# Designing a minibinder against an exosome protein from a Candidatus Bathyarchaeota archaeon

The target is an exosome protein from a Candidatus Bathyarchaeota archaeon, or possibly one domain of it.

Target sequence: MEGRKRGKVLSNLYFEACTMDSTDLIRLLQIRIVAYAHATEDETNVLEAVKNLVPTSLQGGVQPKTRRLEGHFGNPITVLEFEFSGEDQGNQILENIAKRLGKGEKRALAMAFHRHVGSDGSLYLRFDKQEAFLGRLKLETSDPIHVRIKFALEAKPGQDVVDSLRKTCERVGLLG

Starting binder: EEEEEEEFESLSPEEAKKLSLREKMLYIILNRVQNVIRALKKGEISPELLRLQIRKIRKRAKRYAKELAEDEQQ

Folding the sequences together gives this model.
């Protein structure tokens, strides 16, 4: 809701990304973000880290689904889960990620891009929680913020899903 | 001797946004230490988890210290 009132500049960038070559772009359907707040972490700080993946215009409406788990050693773990449905919000979040991801991270993602594409055709990204709290996005495999980006796959015979996603990600500025 | 002494309170999001990058990096490290202490007091951390958390804190602190030293030389 806030995004509609303050999103004029973001809307221009969003329209530009969406209209650049719509015949080659795969439409974004959903972004799911999951992060764990361990007993040794401040849940509020983890929530703030996740909010930094989301453009400021959308942050006011970010509320997680919360679950409580017990870790291997009996330690409590809070699971924070966020879901953003719809092309408009999803593209705004993807643009924010692309803006904040450093050139070295984009190059690393491009070099190993196929490892980030799941069998379901989704793009999987993992970011350092503490760096995200700083407002910086850094790829991380240990206890990260998990991001799953689901795309609408066109039913074209012989379509290379990984290659199509790579081209889409290149056009939105996610890859170096 | 066990509690509060380390009254390094968690900052609100608005307070944290006012911090410089150096201050945020320091805050992250201190906040993690504080939460380890709280987890110990509550019995929510095993020795193995404690060792893991201390290792993570040291590694991040070293990385941030290196980054900050490089920034001061520029």
């Amino acid at each position: 809701m806030e995004g509609r009132k303050r999103g004029k500049v973001l809307s221009n960038l969003y329209f530009e990304a969406c209209t650049m070559d719509s015949t080659d772009l795969i439409r974004l359907l959903q972004i799911r973000i999951v992060a764990y707040a361990h007993a040794t972490e401040d849940e509020t700080n983890v929530l703030e880290a996740v909010k930094n993946l989301v453009p400021t215009s959308l942050q006011g409406g970010v509320q997680p689904k919360t679950r409580r788990l017990e870790g291997h050693f009996g330690n409590p773990i809070t699971v924070l889960e966020f879901e953003f449905s719809g092309e408009d919000q999803g593209n705004q979040i993807l643009e924010n990620i692309a803006k904040r991801l450093g050139k070295g991270e984009k190059r690393a993602l491009a070099m190993a891009f196929h490892r980030h594409v799941g069998s379901d055709g989704s793009l999987y990204l993992r970011f350092d929680k503490q760096e995200a709290f700083l407002g910086r996005l850094k790829l991380e495999t240990s206890d990260p913020i998990h991001v799953r980006i689901k795309f609408a796959l066109e039913a074209k015979p012989g379509q290379d899903v990984v290659d199509s996603l790579r081209k889409t990600c290149e056009r939105v500025g996610l890859l170096g | 001797e066990e509690e509060e002494e380390e009254e390094f309170e968690s900052l609100s999001p608005e307070e944290a946004k006012k911090l410089s990058l150096r201050e945020k990096m320091l805050y992250i490290i201190l906040n993690r230490v504080q939460n380890v202490i709280r987890a110990l007091k509550k019995g929510e951390i095993s020795p193995e988890l404690l060792r893991l958390q201390i290792r993570k804190i040291r590694k991040r602190a070293k990385r941030y210290a290196k980054e900050l030293a490089e920034d001061e030389q520029q």

All structures and binding effects here are computed, and none has been measured.

## 1. p.Arg32Tyr/p.Asn35Asp/p.Glu44Arg

This mutant is predicted to weaken binding greatly. In the starting binder, Arg32 and Asn35 of helix 3 face target Thr40 and Glu41, the arginine only loosely, while loop residue Glu44 rests against target Pro76. The mutant has no reliable modelled placement. Removing a positive charge and adding a negative one beside target Glu41 may cause repulsion, but the three replacements cannot be judged separately.

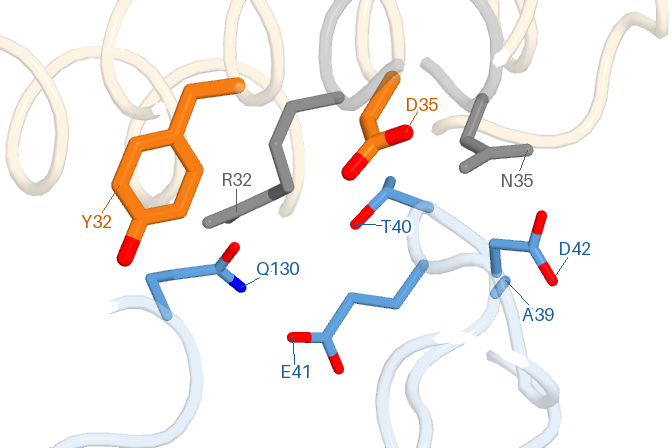
The p.Asn35Asp and p.Arg32Tyr replacements near target Thr40, Glu41 and Gln130, with old side chains gray, new ones orange and target residues blue. These views use one predicted model apiece and draw its polar contacts as dashes; some don't hold up in repeat predictions, and the text doesn't count them.

## 2. p.Glu67Phe

Predicted binding is sharply reduced. Binder Glu67, in helix 4, forms a salt bridge with Arg136 in a target loop. Phenylalanine has no charge to offer that arginine, which may be why no dependable complex emerges.

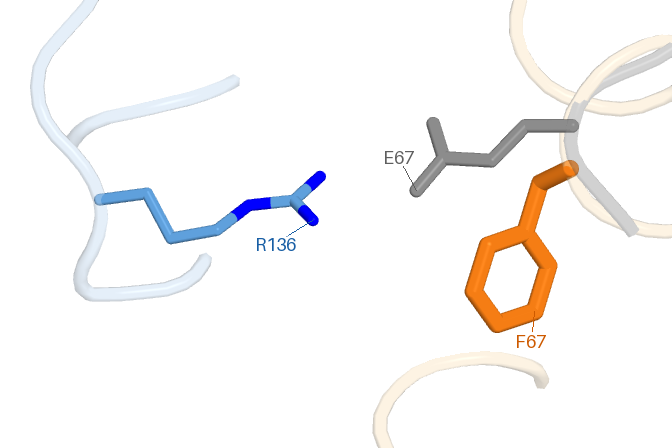
The p.Glu67Phe replacement with target Arg136.

## 3. p.Tyr27Phe/p.Glu44Tyr/p.Glu67Ile

The combination is computed to be unfavorable. Binder Tyr44 extends its contact from target Pro76 to Ala39, Gly74 and Asn75. However, Phe27 in helix 3 cannot make the tyrosine's hydrogen bond to target Asn45, Ile67 only grazes target Arg136, and binder Gln53 loses its hydrogen bond to target Thr40. The extra surface apparently fails to make up for these polar losses. The starting binder remains the current lead.

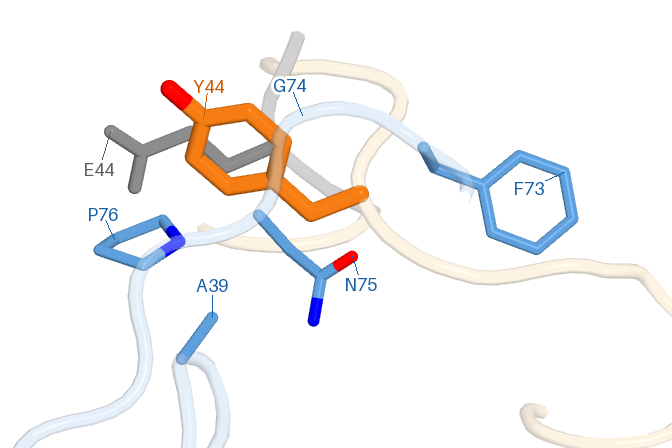
The p.Glu44Tyr replacement with target Ala39 and Phe73 through Pro76.

## 4. p.Glu67Leu

Leucine here is predicted to be very harmful, and the binder cannot be placed with any certainty. It is smaller than phenylalanine yet fares similarly, suggesting that the problem is the missing salt bridge to target Arg136 more than the bulk of a ring.

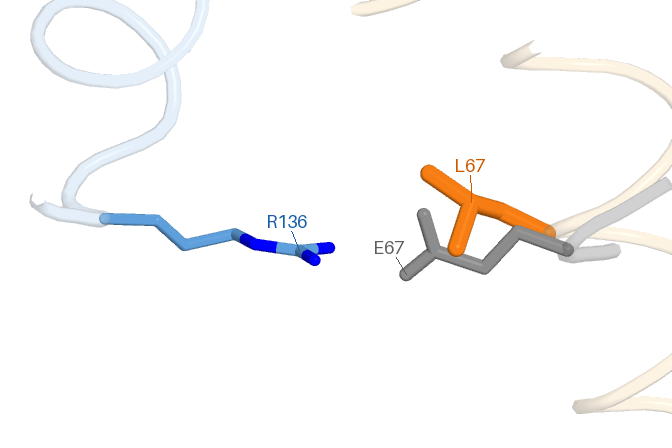
The p.Glu67Leu replacement with target Arg136.

## 5. p.Glu48Arg

Predicted binding is essentially unchanged. Binder residue 48, in helix 4, lies against target Phe73 as either glutamate or arginine. That contact probably uses the hydrocarbon stem they share, so the charge matters little. The replacement is not kept.

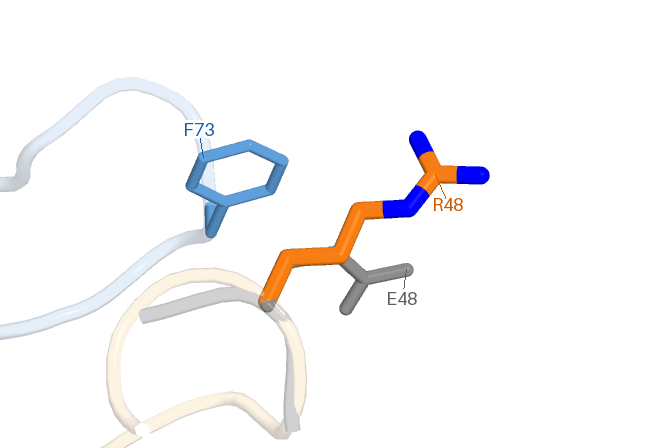
The p.Glu48Arg replacement with target Phe73.

## 6. p.Tyr64Trp

This replacement is predicted to strengthen binding. Binder Tyr64, in helix 4, hydrogen-bonds to target Glu131 and touches Leu134. Tryptophan preserves both interactions and also reaches target Gln130. Its larger ring plausibly covers more of this target helix while still supplying a hydrogen-bond donor.

There are apparent costs: binder Ile28 loses contact with target Gln130 and Leu134, Asn35 leaves target Glu41, and Glu67 now sits near the like-charged target Glu131. Even so, the mutant becomes the current lead.

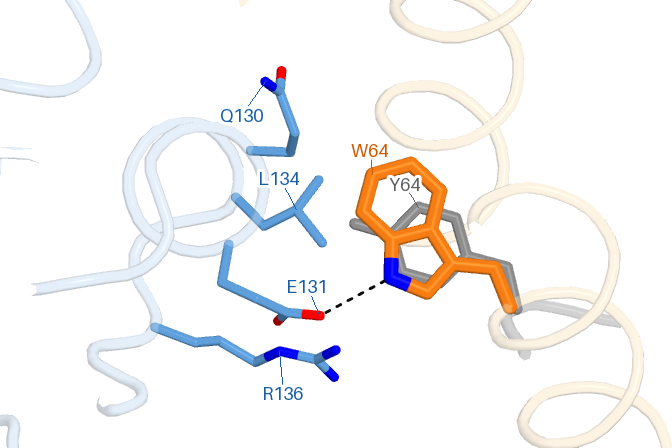
The p.Tyr64Trp replacement among target Gln130, Glu131, Leu134 and Arg136.

## 7. p.Lys17Leu/p.Val36Ile/p.Arg60Leu

Together these are computed to be strongly unfavorable. Binder residue 17 stays at the fringe of target Glu48, and residue 36 still meets target Thr40. The conspicuous change is in helix 4, where Leu60 keeps contact with target Gln130 but forfeits the arginine's salt bridges to Asp128 and Glu131.

The binder shifts, and new bonds from its Arg32 to target Glu41 and Gln130 do not compensate. Losing Arg60 is the likeliest cause, though it is not tested alone.

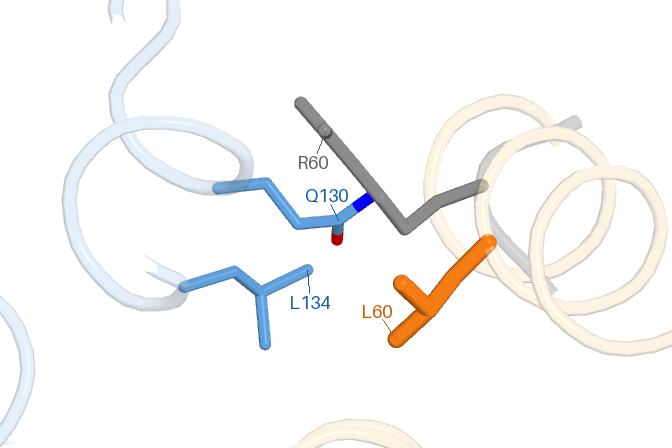
The p.Arg60Leu replacement near target Gln130 and Leu134, with the old binder overlaid on the new pose.

## 8. p.Tyr27Phe

On its own, this replacement is predicted to weaken binding. The ring still sits against target Asn45 and Phe133, but the hydrogen bond to Asn45 disappears with the hydroxyl. Elsewhere, binder Ser10 lets go of target Asp42, while Lys17 gains a salt bridge to target Glu48 and Arg60 a hydrogen bond to target Gln130. Since only the hydroxyl is removed, it appears to be useful.

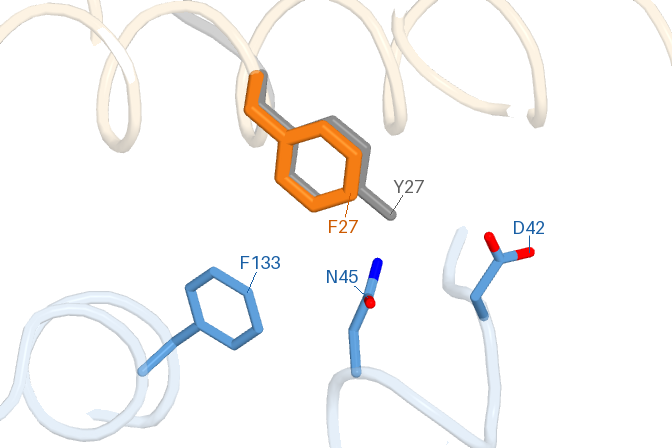
The p.Tyr27Phe replacement with target Asp42, Asn45 and Phe133.

## 9. p.Lys24Gln/p.Arg32His/p.Arg63Glu

Predicted binding is improved. In binder helix 3, Gln24 keeps the lysine's contact with target Leu134, and His32 hydrogen-bonds to target Gln130, which arginine merely brushed. In helix 4, residue 63 changes partners, giving up a salt bridge to target Asp128 for one to Lys138. The target offers both charges here, so a reversal can still find a match.

Binder helix 2 also engages further, with Ala16 against target Phe133 and Lys17 paired with target Glu48, although Ser10 loses its bond to target Asp42. No single replacement can take the credit, and all three join Trp64 in the current lead.

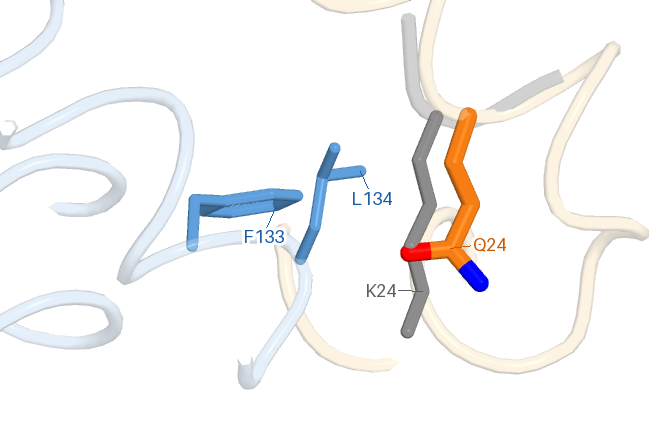
The p.Lys24Gln replacement beside target Phe133 and Leu134.

## 10. p.Ala16Val

Valine is predicted to be harmless, but brings no gain and is not adopted. Like alanine, it touches target Phe133. Binder Tyr27 loses its contacts with target Asn45 and Phe133, while Lys56 picks up a salt bridge to target Asp143. These changes may offset each other, but given mutant 8, the contacts do not fully explain the result.

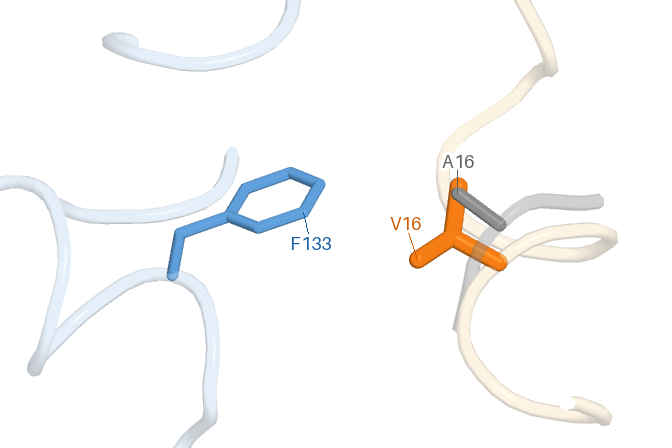
The p.Ala16Val replacement with target Phe133.

## 11. p.Ile45Arg

The computed effect is severely unfavorable, leaving no credible bound arrangement. Ile45, in the binder loop between helices 3 and 4, makes only marginal contact with target Thr40, so lost contact is a poor explanation. The isoleucine may instead support the loop's shape, a job ill suited to a long, charged side chain.

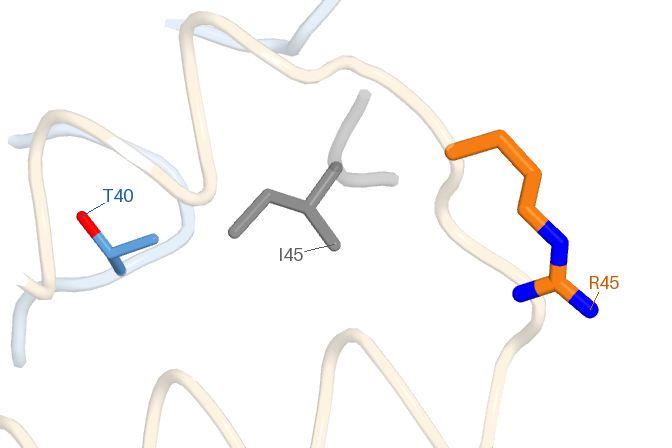
The p.Ile45Arg replacement near target Thr40, with the mutant overlaid on the earlier design's pose.

## 12. p.Leu21Tyr/p.Tyr27Leu/p.Glu44Pro

Predicted binding is much reduced. Binder residue 21 moves from target Leu134 to Arg136, Leu27 loses the tyrosine's hold on target Asn45 and Phe133, and Pro44 trades contact with target Pro76 for a backbone hydrogen bond to Asn75. The binder repositions, and helix 2 loses contacts with target Thr44, Glu48 and Phe133. Removing Tyr27 probably contributes, but the other replacements may too.

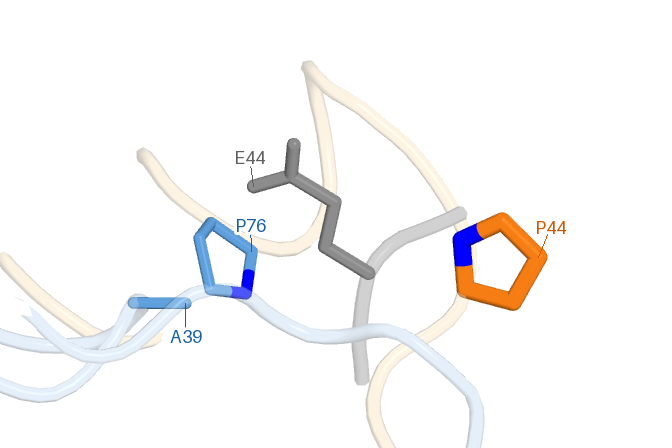
The p.Glu44Pro replacement with target Ala39 and Pro76.

## 13. p.Asn31Asp/p.Lys56Leu/p.Glu67Ser

This set is predicted to be highly harmful, and no trustworthy complex is obtained. In the current lead, Asn31 hydrogen-bonds to target Asn45, Lys56 skims target Ser142 and Asp143, and Glu67 pairs with target Arg136. Aspartate brings negative charge near target Asp42, leucine removes a positive charge near Asp143, and serine cannot form a salt bridge. Any of these could be responsible.

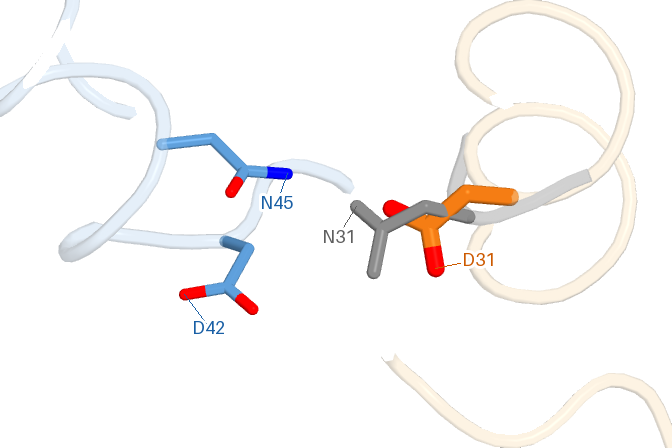
The p.Asn31Asp replacement with target Asp42 and Asn45.

## 14. p.Glu67Ile

Isoleucine is predicted to weaken binding. It removes the like-charge pairing with target Glu131, but also the salt bridge to Arg136, and makes no lasting contact of its own. Binder His32 loses its bond to target Gln130, while Lys56 gains a salt bridge to target Asp143. The attraction to Arg136 seems to be worth more than the repulsion costs.

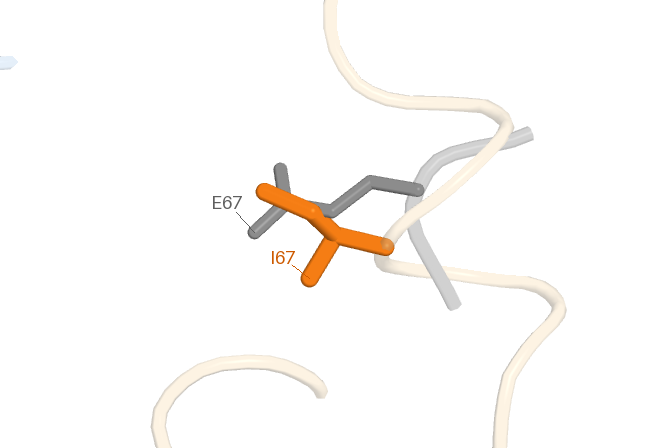
The p.Glu67Ile replacement, with the old binder overlaid on the new pose and no target residue close enough to draw.

## 15. p.Ser10Arg

Predicted binding stays about the same. In the current lead, Ser10 of helix 1 has no persistent contact with the target, and arginine makes none either, which fits the neutral result. Serine stays.

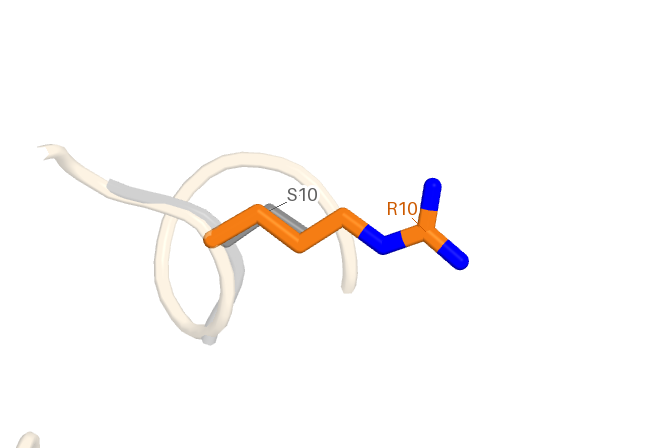
The p.Ser10Arg replacement, with no target residue near enough to show.

## 16. p.Glu67Tyr

This replacement is computed to be very unfavorable. Tyrosine loses the salt bridge to target Arg136 and finds no stable partner, despite its hydroxyl. Binder Tyr27 also eases away from target Asn45, and new contacts by Ile45 and Lys56 do not make up the difference. Every uncharged residue tried alone at 67 lowers predicted binding, pointing to the charge, although the contacts do not explain why isoleucine costs less.

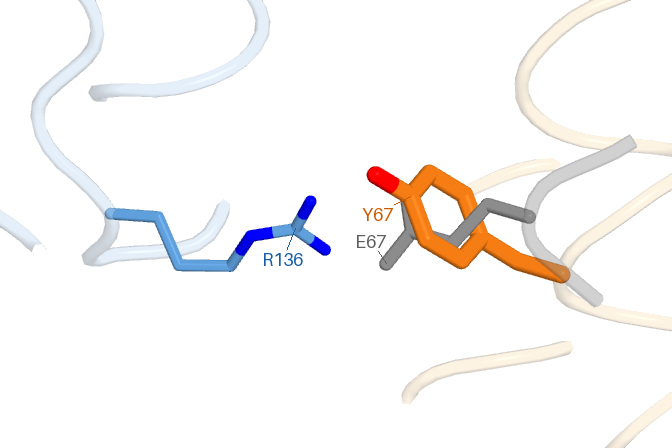
The p.Glu67Tyr replacement with target Arg136.

## 17. p.Glu5Leu/p.Ser10Arg/p.Ile28Val

The trio is predicted to be harmless, with no advantage over the current lead. Binder positions 5 and 10 make no consistent target contact before or after. In helix 3, the shorter Val28 keeps target Gln130 and Phe133 but no longer reaches Leu134. That loss may be tolerable because other binder residues cover Leu134.

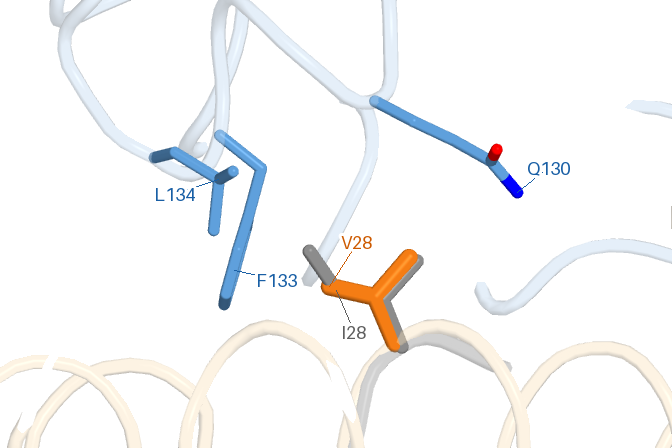
The p.Ile28Val replacement with target Gln130, Phe133 and Leu134.

## 18. p.Ser10Arg/p.Ile28Val/p.Arg55Glu

Again, predicted binding is effectively unchanged. Binder Val28 gives up target Leu134 as before, and residue 55 in helix 4 stays off the interface with either charge. Arg10 now forms a salt bridge with target Asp42, but its absence in mutants 15 and 17 suggests a marginal interaction. None of these replacements is kept.

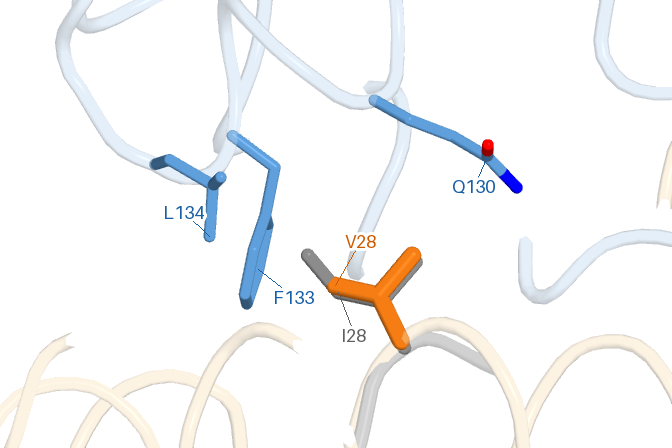
The p.Ile28Val replacement facing target Gln130, Phe133 and Leu134.

## What the predictions favor against this target

The best design overall is mutant 9, which carries p.Lys24Gln/p.Arg32His/p.Arg63Glu/p.Tyr64Trp. Its predicted binding is far better than the starting binder's, and its interface is modelled with confidence.

Final binder: EEEEEEEFESLSPEEAKKLSLREQMLYIILNHVQNVIRALKKGEISPELLRLQIRKIRKRAKEWAKELAEDEQQ

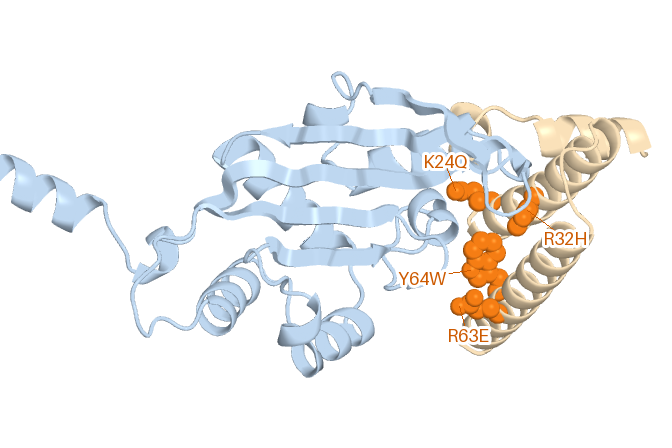
The whole final complex, with the target pale blue, the binder pale orange and side chains that differ from the start as orange spheres.

The predictions favor covering target Phe133 and Leu134 with largely nonpolar surface, supplied by binder Pro13, Ala16, Leu21, Met25, Tyr27, Ile28 and Trp64. The aromatics do best when they also hydrogen-bond: tryptophan at 64 to target Glu131, and tyrosine at 27 to target Asn45. Binder Asn31, His32 and Gln53 add polar links to target Asn45, Gln130 and Thr40, while Ser46, Glu48 and Leu49 cover target Phe73.

Helix 4 should match the target's alternating charges, with Arg60 facing Asp128 and Glu131, Glu63 facing Lys138, and Glu67 facing Arg136. The evidence is strongest for Glu67, since positions 60 and 63 change only in combinations.

Binder positions 5, 10, 16, 28, 48 and 55 tolerate the replacements tried, without predicted benefit. Avoid an uncharged residue at 67, arginine at 45 and loss of the Tyr27 hydroxyl. On weaker evidence, also avoid leucine at 60 and aspartate at 31 or 35, beside the target's acidic Glu41 and Asp42.